# Reshaping a minibinder for excisionase

Excisionase, a protein that helps integrated DNA leave a host chromosome, was the target of this 92-residue minibinder. The binding site ran along an exposed beta strand and spread onto a neighbouring strand and helix.

Target sequence: MMTQNKIIFHLTNDKTAESCGAEQSEIERLVSQFNNGHLMRIGKLYINPRELVAFIIEEDKEVE

Starting binder: PSEEEVLRAIIENALRAARDAIDRVAKTGKPLNILVFMNVPEEELEKLDGRIRVERRVRRGKNGNLVEAEITVEPLPRGKARVRLRLRRLPQ

Co-folded model of the target and the binder:
Amino acid sequence: MMTQNKIIFHLTNDKTAESCGAEQSEIERLVSQFNNGHLMRIGKLYINPRELVAFIIEEDKEVE
Amino acid sequence: PSEEEVLRAIIENALRAARDAIDRVAKTGKPLNILVFMNVPEEELEKLDGRIRVERRVRRGKNGNLVEAEITVEPLPRGKARVRLRLRRLPQ
């Protein structure tokens, strides 16, 4: 977990979802999908951006 | 809402989304950088006029330790915002 990116999704109605181990290219695509209002896919998760309150990417490899 | 109120809401929402990370920093003392992406009503976001804003806030973790967040708010097109949080535990 500390060696790979962790993505946390905060959805409407206080629901959350989590993805671990995403590669950088997958994260870049996810951000692009979010920015364009397209259906977001990461691993086995499908996230409707209209139901997303926020999502978080932790940058744990570079502290400071 | 005013520009200040919009900015405050974005910051509060980002800090709320980062609550688990804040608690971990409070517990471990290990600094953490995180990115928070969120939706903001486009009419509200326009009040920021595309300007990047930097703010600082202090939050208390569950264990009572204080965590300082350096918050960079970047408005993005189509009602989106990117918020970068640099979290560090304050001396107790």

The binder's first strand paired with the target's backbone at F55, I57 and E59. Its helix lay over target I56 and E58, while other side chains reached V31, F34, N35 and N36 on the target's helix.

All structures and binding changes here were computed, and none was checked by experiment. Each trial applied swaps to the baseline, the best design so far. Residues belong to the binder unless marked as the target's.

## The helix and its surroundings

Trial 1 made E4K+E55G, replacing glutamates in the helix and second strand that had no lasting contact with the target. In the prediction, the variant seemed to bind more strongly than the starting design, and it became the baseline. Neither new residue engaged the target, although L32 now rested against target E58. The contacts offered no clear explanation.

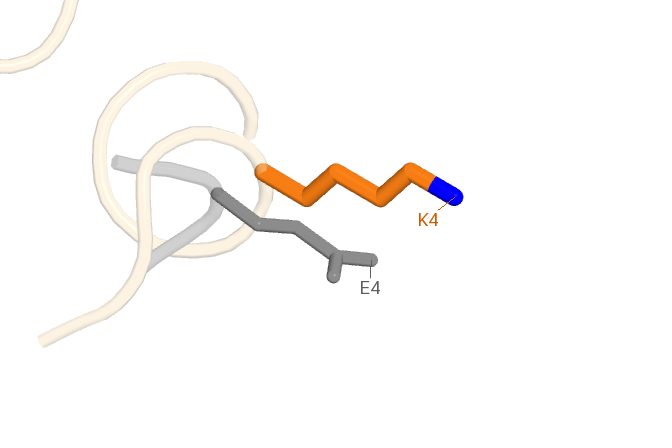
E4K, with no target residue near enough to draw; close-ups show old side chains in gray, new ones in orange and target residues in blue. Only one of the repeated predictions is pictured each time, with dashes for its possible hydrogen bonds; some don't hold up in repeat predictions, and the text doesn't count them.

Trial 2 tried R24D+N33H. On the helix, R24 formed a salt bridge with target E58 near the like-charged target K6, while N33 in the first strand paired with the backbone of target E59. With these swaps, the binder was predicted to bind less readily, so they were dropped. H33 kept the backbone bond, but the salt bridge and the L32 contact disappeared. Placing an acid near target E58 may have caused repulsion.

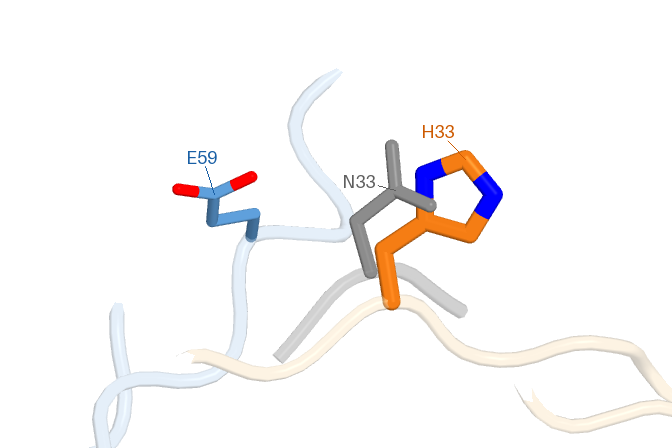
N33H beside target E59.

Trial 3 introduced A21Q+E70R. The helix's A21 only grazed target E58, and E70 in the third strand had no stable target contact. With both swaps built in, the target was expected to find the binder a tighter partner, and this became the baseline. Q21 lay against target E58 and hydrogen-bonded to it, though A17 stopped packing against target I56. Glutamine's longer, polar reach plausibly helped, but its effect was not separated from that of E70R.

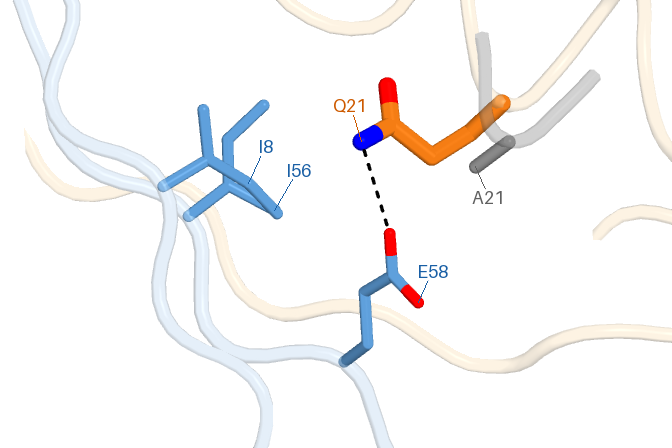
A21Q with target I8, I56 and E58.

Trial 4 made I34A+V36I in the first strand, where both residues leaned on target I56 and I34 also met target E58. Variant and baseline were predicted to bind about equally, and the baseline stayed. A34 only brushed the target, while I36 kept its contact. The extra carbon at 36 might have offset the loss at 34.

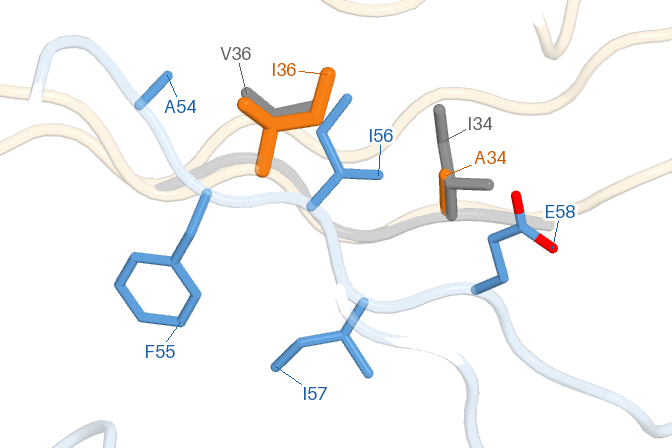
V36I and I34A along target residues A54 to E58.

Trial 5 paired Q21M+R24L, replacing both of the helix's polar partners for target E58. The modelled variant appeared to bind far less strongly than the baseline and was discarded. M21 merely skimmed target I8, L24 found no steady partner, and I34 lost its contact with target E58. Two greasy side chains probably left that carboxylate poorly satisfied.

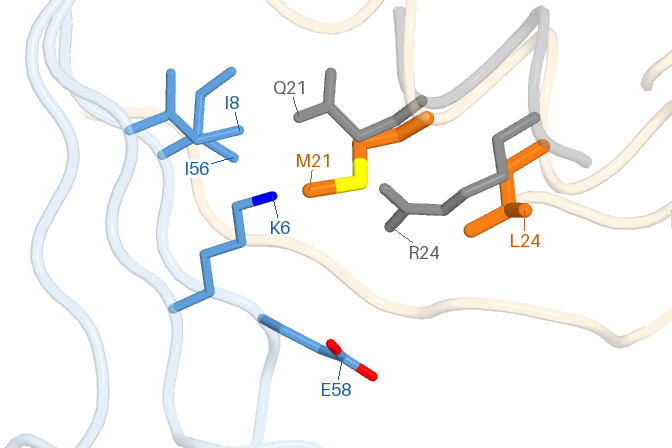
Q21M and R24L with target K6, I8, I56 and E58.

Trial 6, K4E+N13Q, changed two helix residues without persistent target contacts. Carrying these swaps, the binder was computed to bind much as before, and neither was kept. Q13 hydrogen-bonded to the backbone of target V53, with no evident net benefit. An exposed hydrogen bond often gains little because it replaces one with water.

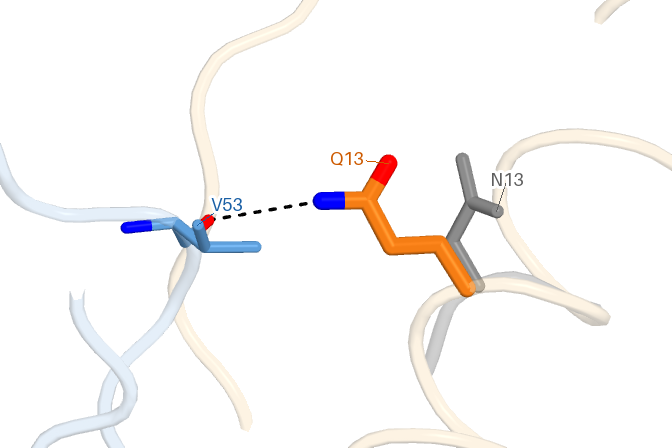
N13Q beside target V53.

## The first strand and its neighbours

Trial 7 made M38F+L85M. In the first strand, M38 lightly touched target F34, V53 and A54, whereas L85 in the fourth had no regular target contact. The prediction made this binder a tighter partner for the target, and both swaps entered the baseline. F38 settled onto target A54, and M85 stayed out of contact. A broad ring may cover a small alanine better than flexible methionine does, although L85M could also have contributed.

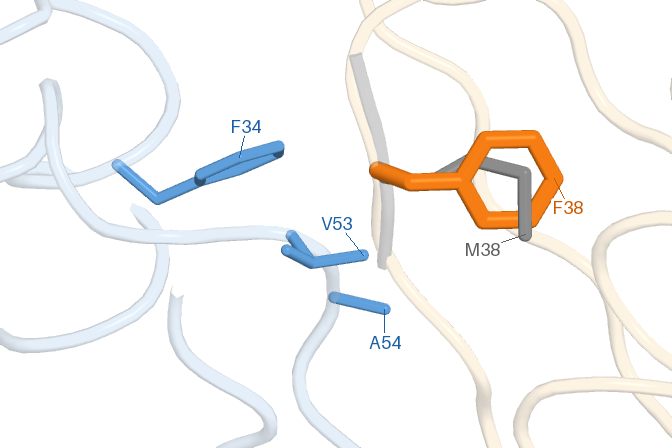
M38F with target F34, V53 and A54.

Trial 8 tried I22L+R24K in the helix. I22 had no sustained target contact, and R24 bridged to target E58. Set against the baseline, the variant had about the same predicted affinity and was not adopted. K24 preserved both the salt bridge and the closeness to target K6, suggesting that either positive side chain could serve.

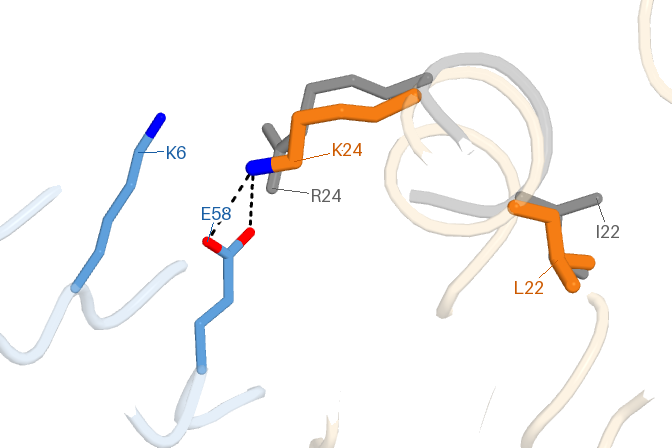
R24K and I22L with target K6 and E58.

Trial 9 introduced F37L+F38Y. F37 nestled among target V31, F34, F55 and I57 and shared a backbone bond with that F55, while F38 covered target A54. The variant seemed, by computation, to bind less strongly, leaving the baseline in place. L37 kept the backbone bond but no longer packed against target V31 or I57, whereas Y38 still covered target A54. Leucine probably underfilled the hydrophobic patch, though a cost from tyrosine could not be excluded.

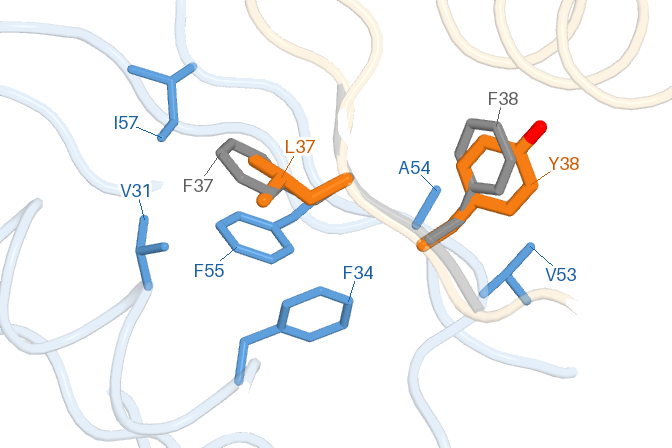
F37L and F38Y with target V31, F34, V53, A54, F55 and I57.

Trial 10 made I22L+L76M. I22 lacked a steady target partner, and L76 in the third strand just reached target N35. The edited binder was predicted to bind about as readily as before, so the baseline stood. The contacts were essentially unchanged, as might be expected of conservative swaps at the margins.

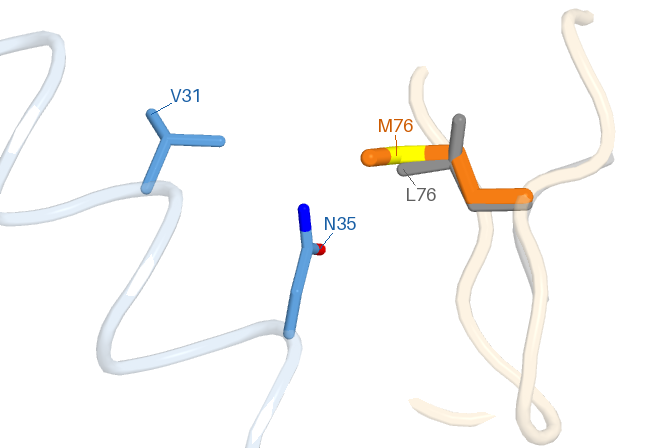
L76M near target V31 and N35.

Trial 11 combined R24L+N33H, altering the salt-bridge partner of target E58 and the backbone partner of target E59. The target was expected to find this binder a roughly unchanged partner, and the swaps were not retained. L24 lost the bridge, while H33 kept its backbone bond and added a hydrogen bond to target E59. That bond may have compensated, or Q21, still present here unlike in trial 5, may have been enough for target E58.

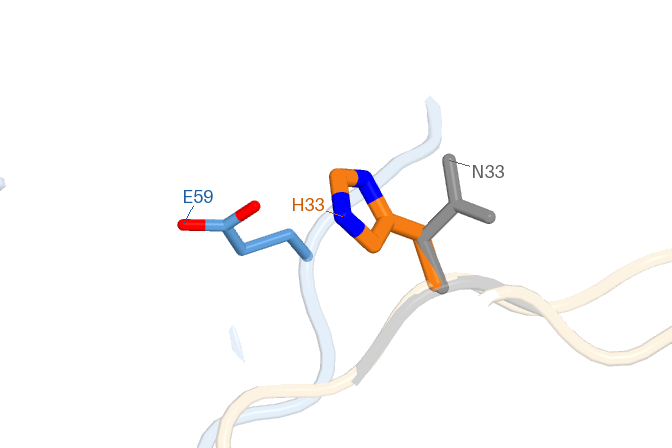
N33H next to target E59.

## Across the target's helix and edge strand

Trial 12 tried N33H+K80F. N33 paired with the backbone of target E59, and K80 in the fourth strand lay across target F34 and N35. Compared with the baseline, the variant's predicted binding was far weaker, and it was set aside. H33 made only the backbone bond, and F80 touched the same residues as lysine, so the contacts did not explain the drop. Since H33 had been tolerated in trial 11, suspicion fell on the rigid, uncharged ring at 80.

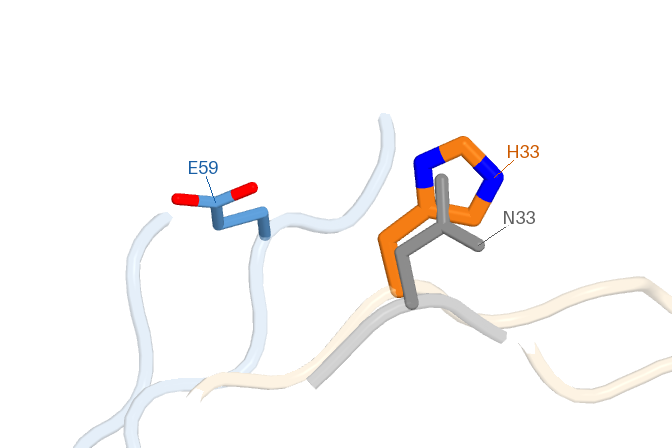
N33H shown with target E59.

Trial 13 made A18W+F37Q. The helix's A18 grazed target I56, and F37 filled the patch between the target's helix and strand. The variant appeared to bind far less strongly in the model and was rejected. It could not be placed reliably on the target, so its contacts were unknown. A polar amide in a hydrophobic patch, crowding by tryptophan, or both could have been responsible.

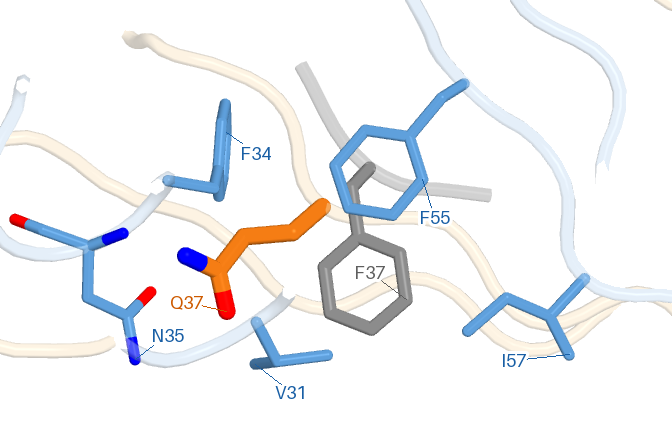
F37Q laid onto the earlier design's pose, with target V31, F34, N35, F55 and I57.

Trial 14 introduced I34R+K80Q. I34 rested on target I56 and E58, and K80 on target F34 and N35. Thus altered, the binder was predicted to bind far less readily, and the baseline held. Again, no trustworthy bound arrangement emerged. Arginine may have forced bulk and charge against target I56, a different demand from the alanine of trial 4, and losing K80 may also have mattered.

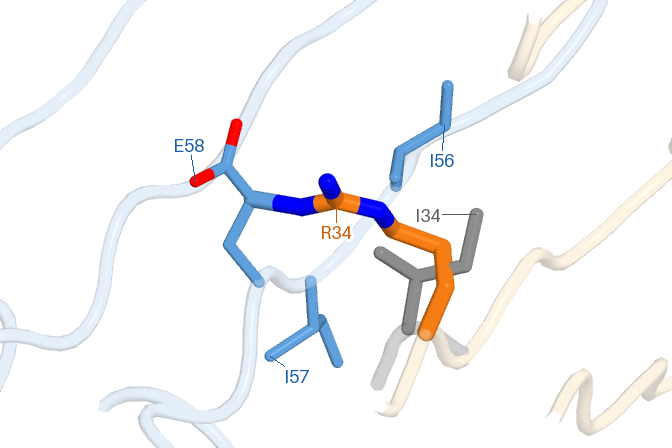
I34R with target I56, I57 and E58.

Trial 15 paired Q21Y+R78K. Q21 hydrogen-bonded to target E58, while the loop residue R78 bonded to target N36 and the backbone of target N35. With these swaps, the target was predicted to find the binder a far looser partner, so neither was kept. Y21 still bonded to target E58 and also packed against target I8 and I56, and N33 gained packing on target E59. K78, however, lost its hydrogen bonds. Lysine likely could not replace arginine's forked set of donors, although tyrosine's bulk may have carried its own cost.

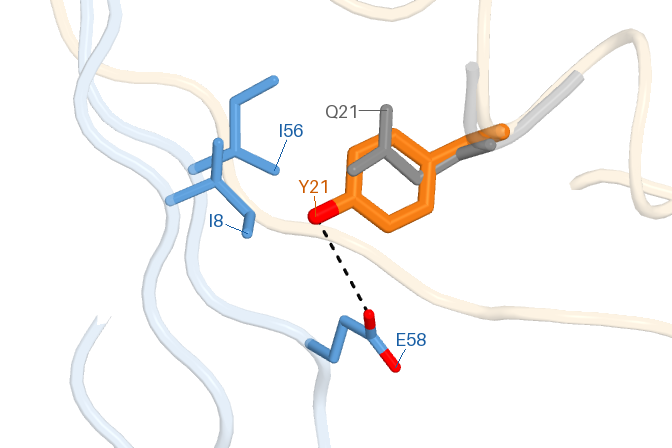
Q21Y with target I8, I56 and E58.

Trial 16 made L35F+V36F in the first strand. L35 paired with the backbone of target I57 and leaned on target E59, while V36 met target I56. Relative to the baseline, computed binding was far weaker, and the swaps were dropped. Both phenylalanines kept those contacts and N39 gained one with target F34, but R84 lost a salt bridge to target E59. The large rings may have strained the fit around the paired strands.

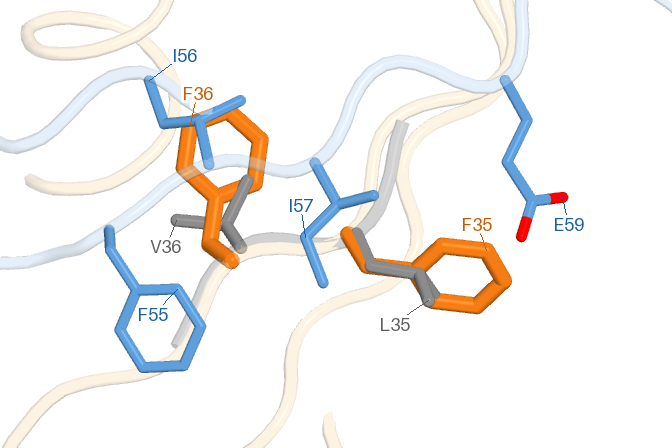
L35F and V36F with target F55, I56, I57 and E59.

## The whole interface

The best design came from trial 7 and carried E4K+A21Q+M38F+E55G+L85M. It was predicted to bind far better than the starting binder, with a confidently modelled interface.

Final binder: PSEKEVLRAIIENALRAARDQIDRVAKTGKPLNILVFFNVPEEELEKLDGRIRVGRRVRRGKNGNLVEARITVEPLPRGKARVRMRLRRLPQ

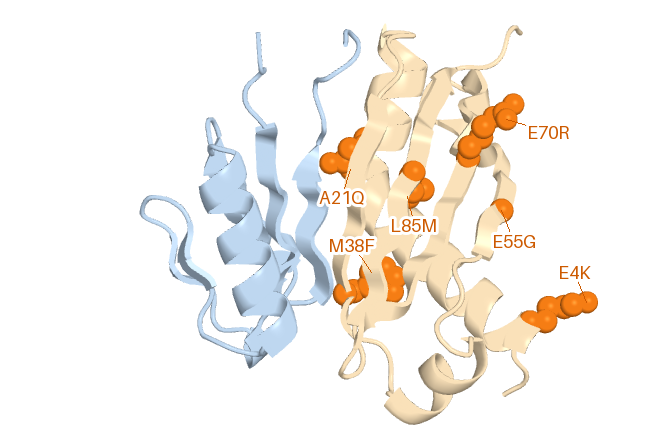
The final complex, with the target in pale blue, the binder in pale orange and side chains that differ from the start as orange spheres.

Because swaps always came in pairs, the lessons for single positions remain inferences. The predictions favored a binder strand whose positions 33, 35 and 37 paired with the backbone of target E59, I57 and F55. Along it, they favored phenylalanine at 37 to fill the hydrophobic patch, another at 38 over target A54, and modest aliphatic side chains at 34 to 36.

Around that core, they favored a hydrogen-bond donor such as Q21 for target E58, with a positive residue at 24 compatible but apparently dispensable. R84 supplied a countercharge for target E59. At the target's helix, the preferred designs kept arginine at 78 for hydrogen bonding and lysine at 80 for packing.

The changes to avoid, by these predictions, were an acid at 24, removing both polar partners of target E58, a smaller or polar residue at 37, charge or large rings at 34 to 36, and replacing R78 or K80.